The starting design was a nanobody (VHH) modelled against ThiamineS protein, with all three of its CDR loops and part of its framework resting on the target. Every structure and binding change described here was computed from predicted interfaces, and none was measured.

Target sequence: MAELHTRTAPGGTAGVDGRDRAPRTVTVRYFAAAEEVTGRSEEELVVAGGTIRDLRAALLARYGDAMGAVVRTGSFLVDGVVETDDAAPLAGRVDVLPPFAGG

Starting design: DVQLVESGGGLVQAGGSLGLSCAASGTIYSINMMGWYRQAPGKQREMVATSMSDGSTYYADSAKGRFTISRDNAKNTVYLQMNSLKPEDTAVYYCNYMALTATGRHEDYWGQGTQVTVSS

Backbone model:
Amino acid sequence: MAELHTRTAPGGTAGVDGRDRAPRTVTVRYFAAAEEVTGRSEEELVVAGGTIRDLRAALLARYGDAMGAVVRTGSFLVDGVVETDDAAPLAGRVDVLPPFAGG
Amino acid sequence: DVQLVESGGGLVQAGGSLGLSCAASGTIYSINMMGWYRQAPGKQREMVATSMSDGSTYYADSAKGRFTISRDNAKNTVYLQMNSLKPEDTAVYYCNYMALTATGRHEDYWGQGTQVTVSS
């Protein structure tokens, strides 16, 4: 029995390839201009990849040019922490805001 | 802990004006956003106006030209001046802050709400 004698790879690549392929549900909250553009305060989005870059692309595809300015210059909070790296992983909650002064 | 307290709600005739204020108390390191939301019976909460820490402001289409948001950063207070009020502006108005506190995270804080009623 080949499968029973074969071990899967160690968890060192835990979910990265699978997460890039499998849909993931992220709670996205919208504030200020983002809320105005989407017409909602919150939604669950299914995002094909698992990064901020993937979320930007999904938002642009879903809401079009009106969202473009917000996602290109705006701020993302991943579980309350400002995230500036497009390759950073998504977590359970992401807040989308227009740009704000540092902090 | 952070508490937001709204004031200024009440009953007003259509075409009238009303000013809301919301002050924050507690230990706050920074406030990214101060805003006003409203919820009418049977409807979802909607954004009315927001003020970002960089000075930019945003308004719902229903509020543009009639409402003005302003803030006093020294007092951690946000204001909403509402002019030319219409019966459809009747709602509970909530202030909302996105703020960095001792938790180390930016979290949203909400007031308990103040009723605004516009009679025709």

Numbering runs sequentially along each chain rather than by an antibody scheme, and residues are the binder's unless assigned to the target.

Met33 in CDR1, Met52 in CDR2, and Met98 and His106 in CDR3 covered a hydrophobic patch made of target Phe31, Leu77, Leu97, Pro98 and Phe100. Beside it, Thr50 and Tyr58 in CDR2 lay against target Ala32, while framework Tyr37 and Met47 met target Glu35. Asp108 in CDR3 formed a salt bridge with target Arg29.

Predicted binding strength for the S56R, G104L and H106F variant was lower than for the starting design. Ser56 in CDR2 and Gly104 in CDR3 had made no consistent contacts, whereas His106 had touched target Leu77 and Gly80. The variant could not be placed reliably, leaving the cause unclear.

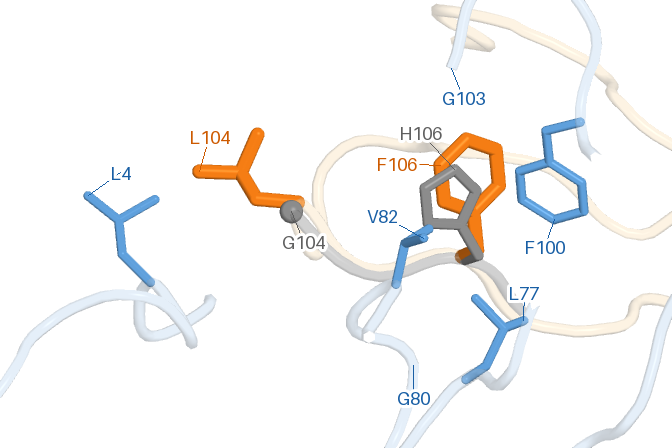
H106F and G104L near target Leu77, Gly80 and Val82, with old side chains gray, new ones orange and target residues blue. The close-ups each come from a single predicted structure, whose polar contacts are dashed; the text follows the consensus of the predictions, so the two can differ.

As a variant of the starting design, H106F alone was predicted to be about as effective a binder. Phenylalanine kept the contact with target Leu77 and the backbone hydrogen bond to target Gly80, while its packing shifted from that glycine to target Val82. It was not retained.

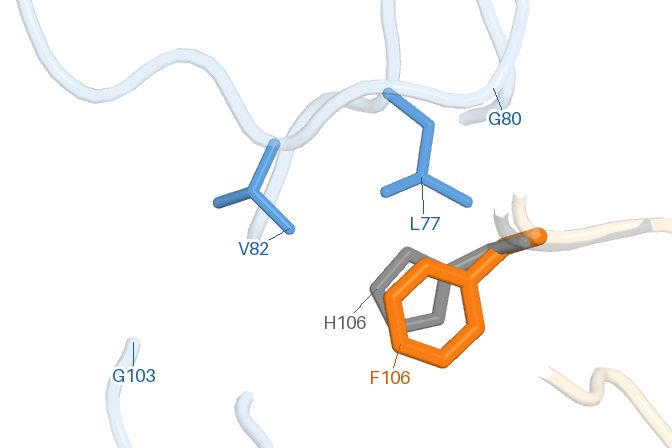
H106F beside target Leu77, Gly80 and Val82.

Relative to the starting design, H106W made the modelled interaction stronger. Tryptophan preserved the backbone bond and spanned target Leu77 and Phe100. Its larger ring probably covered the patch better, although Met52 lost touch with target Leu97 and Ser53 lost a hydrogen bond to target Ala101. This variant became the parent sequence.

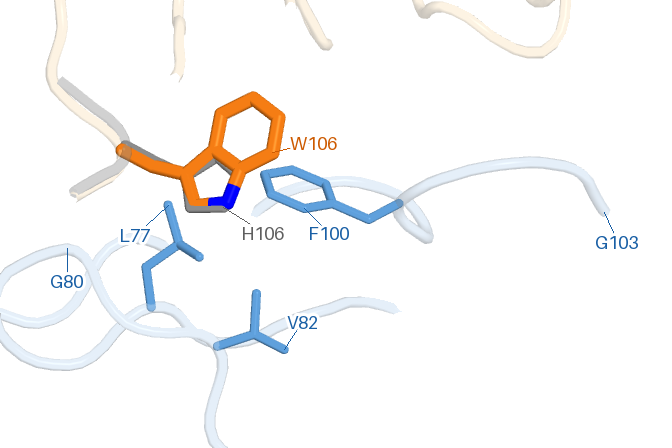
H106W beside target Leu77, Gly80 and Phe100.

For the Y58M and R105I variant, predicted binding deteriorated sharply. Tyr58 had rested on target Ala32, Ala33 and Pro98, and Arg105 in CDR3 had hydrogen-bonded to the backbone of target Asp79. No dependable pose emerged; losing either the ring or the hydrogen-bond donor may have mattered.

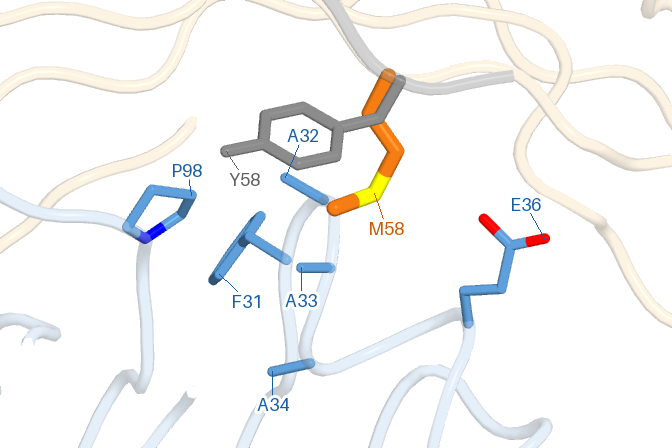
Y58M, overlaid on the earlier design's pose, near target Ala32, Ala33 and Pro98.

Computed binding strength for the N32Y, M52Q and D108G variant was far lower than for the parent sequence. Asn32 in CDR1 had touched target Phe100, Met52 had touched target Pro98, and glycine could not replace the salt bridge of Asp108. The new arrangement was uncertain and the effects inseparable.

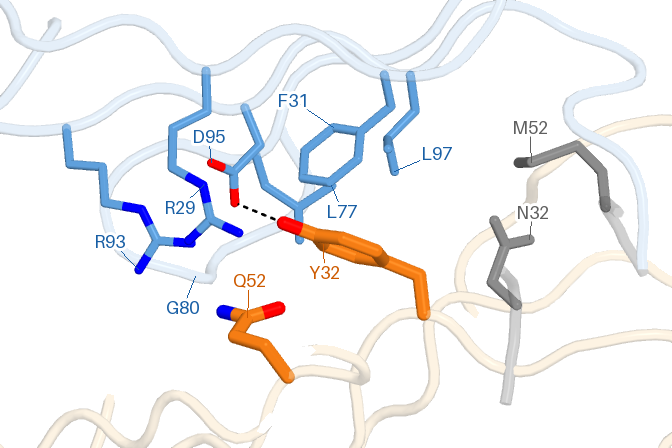
N32Y and M52Q with target Phe31, Leu77 and Leu97.

As a variant of the parent sequence, Y59L with D108N was a much weaker predicted binder. Tyr59 in CDR2 had only grazed target Glu36, so removing the charge opposite target Arg29 seemed the likelier cause, though no trustworthy structure was available to confirm it.

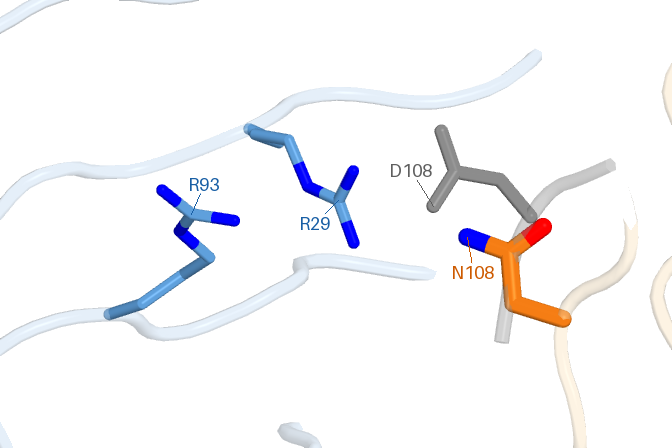
D108N near target Arg29 and Arg93.

Relative to the parent sequence, M52Y, M98I and R105N made the computed interaction far weaker. Met98 had nestled against target Phe31, Leu77 and Phe100, Met52 against target Pro98, and Arg105 against target Gly80. Stiffer replacements for the methionines may have fitted poorly, but the pose was unresolved.

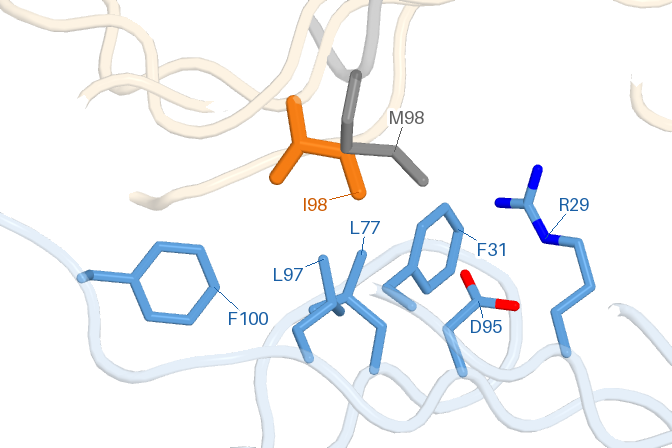
M98I among target Phe31, Leu77 and Phe100.

For the M98L variant, modelled binding fell steeply. Leucine is similarly hydrophobic, yet this substitution alone left no convincing placement. That suggested the space between target Phe31, Leu77 and Phe100 suited methionine's flexible, unbranched chain, consistent with the earlier variant carrying branched isoleucine.

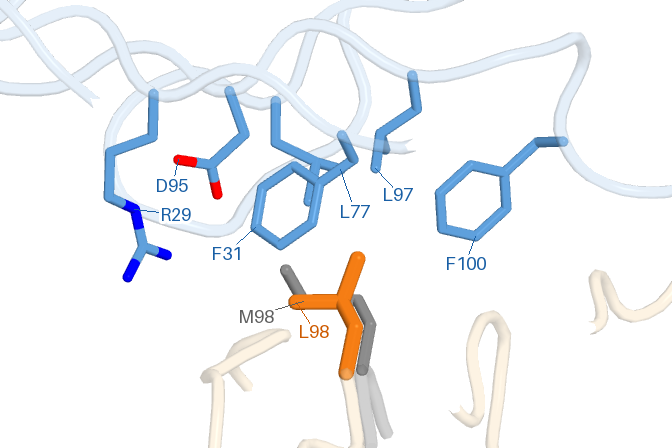
M98L among target Phe31, Leu77 and Phe100.

Binding strength for the Y58L and D108F variant was predicted to be far below that of the parent sequence. It lacked both the ring against target Ala32 and Ala33 and the carboxylate facing target Arg29. With no settled pose, neither loss could be singled out.

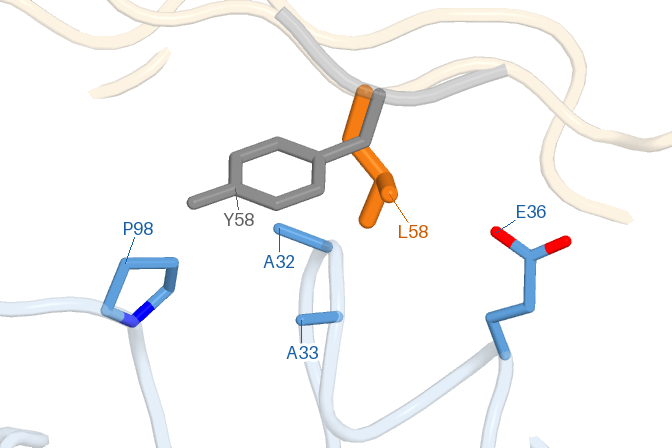
Y58L, overlaid on the earlier design's pose, near target Ala32, Ala33 and Glu36.

As a variant of the parent sequence, N32L with M52L and W106Y was a weaker binder in the model. Leu32 kept its contact with target Phe100 and added target Leu77, and Leu52 stayed on target Pro98. Tyr106 held the backbone bond but exchanged target Leu77 and Phe100 for target Val82, possibly leaving the patch less well covered.

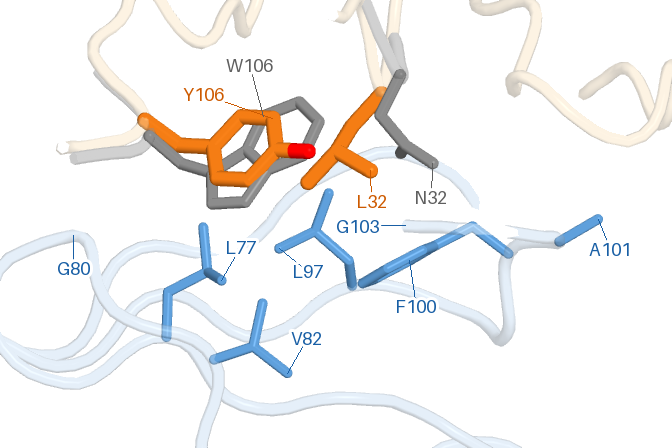
W106Y and N32L near target Leu77, Val82 and Phe100.

Relative to the parent sequence, S53G, Y58A and W106M made the predicted interaction much weaker. Ser53 in CDR2 had only brushed target Ala101, so removing the rings that met target Ala32 and Leu77 was a more plausible cause. The new contacts could not be established.

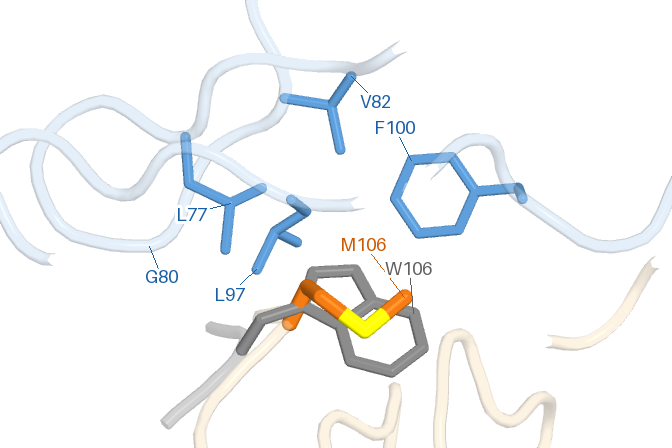
W106M near target Leu77, Leu97 and Phe100.

For the R105H and W106Y variant, computed binding deteriorated. His105 stayed against target Gly80 but lost the hydrogen bond to target Asp79. Tyr106 touched target Leu77, Gly80 and Val82 but again missed target Phe100. Renewed contact between Met52 and target Leu97 apparently did not compensate.

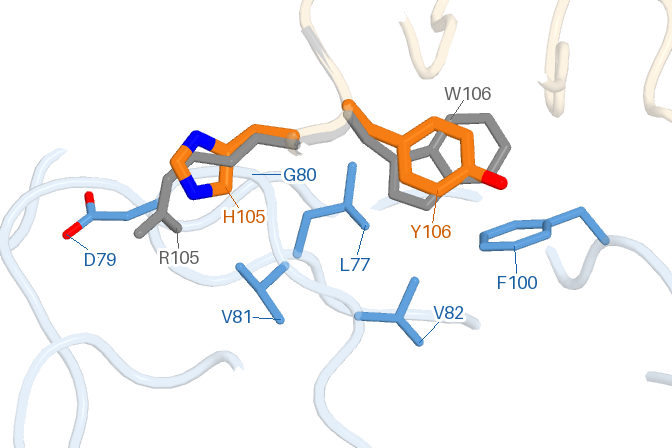
W106Y and R105H near target Leu77, Asp79 and Gly80.

Modelled binding strength for the D54L variant was far lower than for the parent sequence. Asp54 in CDR2 had no persistent target contact and the variant had no reliable pose, so contacts did not explain this. The aspartate may have supported the loop's shape.

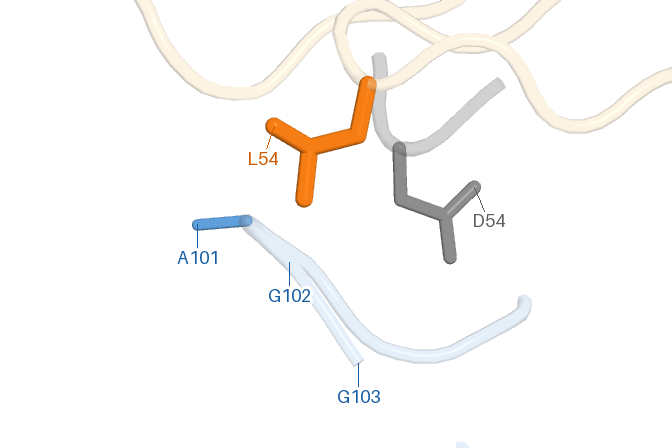
D54L, overlaid on the earlier design's pose, near target Ala101, Gly102 and Gly103.

As a variant of the parent sequence, T50L with Y58V and W106M was expected to bind far more weakly. It added bulk where Thr50 met target Ala32 and removed the aromatic rings of Tyr58 and Trp106. Crowding or lost packing could have contributed, but its placement remained doubtful.

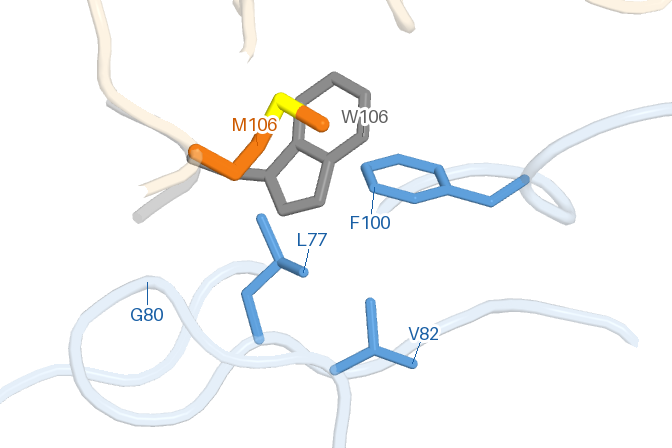
W106M, overlaid on the earlier design's pose, near target Leu77 and Phe100.

Relative to the parent sequence, N32Y and D108W greatly weakened the modelled interaction. Large rings replaced a small amide beside target Phe100 and the acid paired with target Arg29. Either might have been disruptive, and no clear binding mode was found.

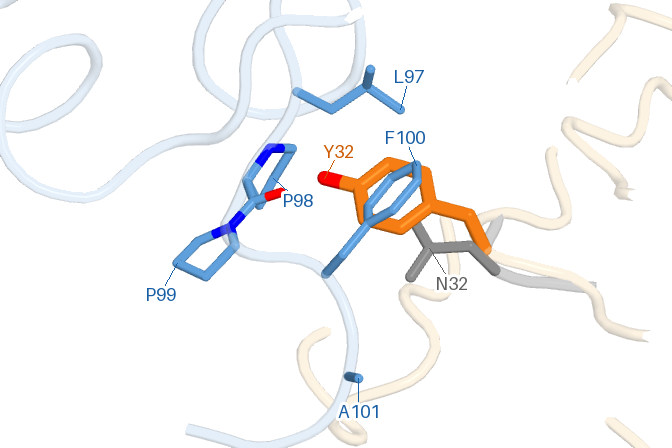
N32Y, overlaid on the earlier design's pose, near target Leu97 and Phe100.

For the D108L variant, predicted binding deteriorated severely. Leucine could not form the salt bridge with target Arg29, and the pose became uncertain. This isolated position 108 and suggested that lost charge had also hurt the earlier variants altered there.

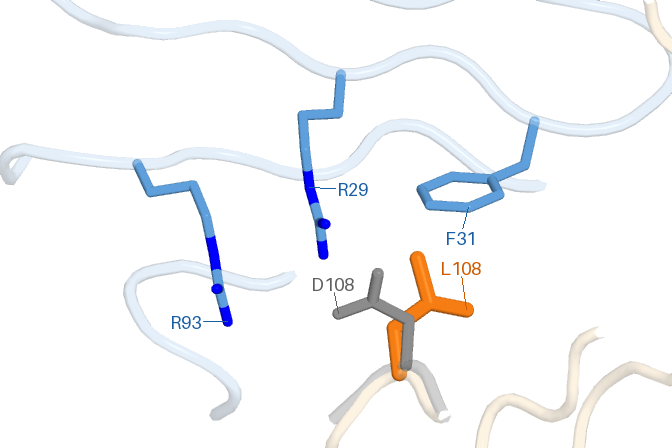
D108L near target Arg29, Phe31 and Arg93.

Computed binding strength for the R105K variant was roughly level with the parent sequence, which was kept. Lysine retained the positive charge and the contact with target Gly80 but not the hydrogen bond to target Asp79, implying that this bond contributed little.

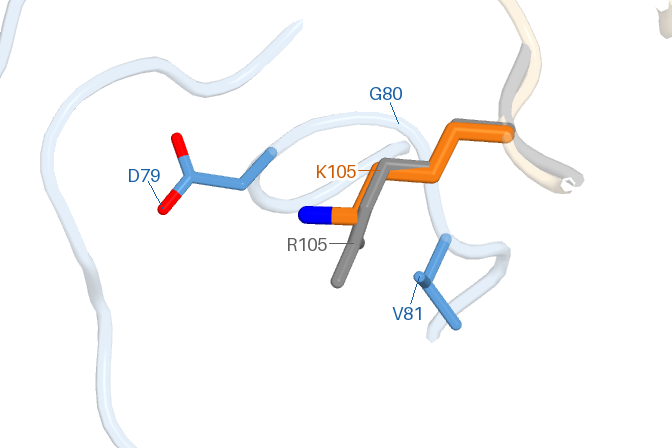
R105K beside target Asp79, Gly80 and Val81.

As a variant of the parent sequence, G104L with D108E was a stronger predicted binder. Glu108 kept the salt bridge to target Arg29 on a longer side chain, while Leu104 only skimmed target Gly80 and Val81. Elsewhere, Ile31 and Met33 reached target Phe100, Met47 gained a backbone hydrogen bond to target Ser41, and framework Asp61 no longer sat near the like-charged target Glu36. Asn32 left target Phe100, and Tyr58 left target Pro98. The interface seemed to have resettled, though neither substitution could be credited alone. Both joined H106W in the parent sequence.

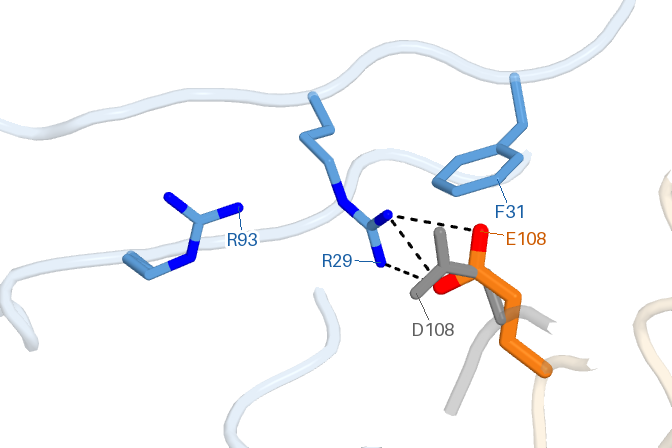
D108E near target Arg29, Phe31 and Arg93.

Relative to this parent sequence, S56R, T101V and W106F made the computed interaction stronger. Arg56 hydrogen-bonded to the backbone of target Pro99, which the shorter serine had not reached, while position 101 in CDR3 still made no lasting contact. Phe106 kept tryptophan's backbone bond and its contacts with target Leu77, Leu97 and Phe100, and shifted its packing from target Gly80 to Val82. Leu104 gained packing and a backbone hydrogen bond with that same valine, perhaps given room by the smaller ring. Arg105 released target Asp79 and Gly80, and Met52 lost a contact with target Ala32. All three substitutions were kept, their separate effects unknown.

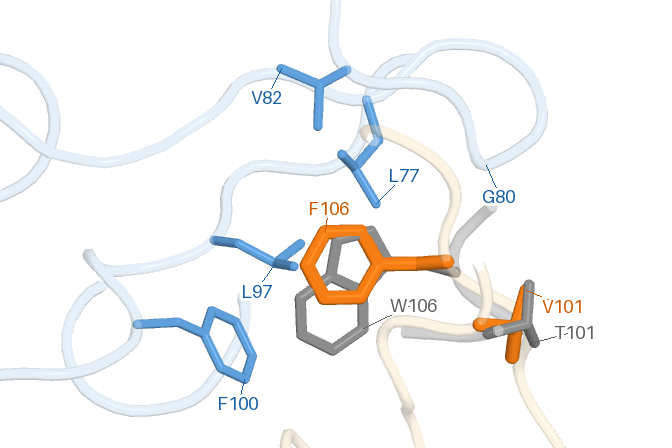
W106F and T101V with target Leu77, Val82, Leu97 and Phe100.

The best design thus differed from the start by S56R, T101V, G104L, H106F and D108E. It was predicted to bind far more strongly, through a confidently modelled interface.

Final design: DVQLVESGGGLVQAGGSLGLSCAASGTIYSINMMGWYRQAPGKQREMVATSMSDGRTYYADSAKGRFTISRDNAKNTVYLQMNSLKPEDTAVYYCNYMALVATLRFEEYWGQGTQVTVSS

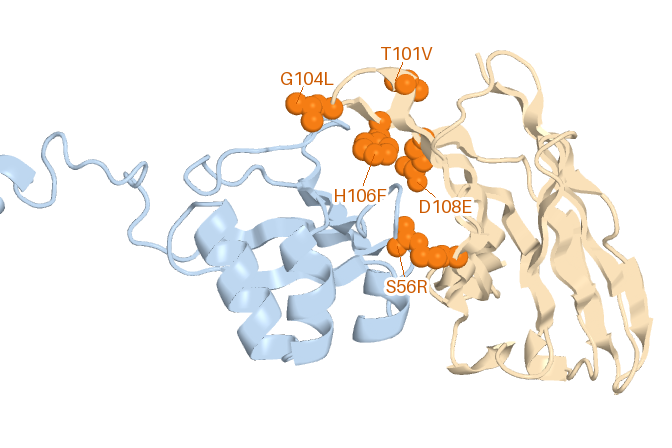
The final complex, with the target pale blue, the binder pale orange and side chains that differ from the start as orange spheres.

The predictions favored a binder that covered the hydrophobic patch around target Phe31, Leu77, Leu97 and Phe100, using Met33, unbranched Met98 and an aromatic residue at 106. Tryptophan served at 106 in the starting background and phenylalanine in the final one. Around the patch, they favored an acid at 108 facing target Arg29, Tyr58 against target Ala32 and Ala33, and backbone hydrogen bonds from positions 104 and 106 to target Val82 and Gly80. Tyr37 and Met47 also met target Glu35 in the final design but were never varied.

Arginine at 56 and leucine at 104 appeared to depend on context: together with Phe106 they lowered predicted binding in the starting design, yet all three belonged to the best one, which also carried Val101 and Glu108. Position 105 tolerated lysine. The predictions argued most directly against removing the charge at 108 or placing leucine at 98 or 54. They also disfavored replacing Tyr58 or using tyrosine or methionine at 106, although those substitutions were seen only in combination with others.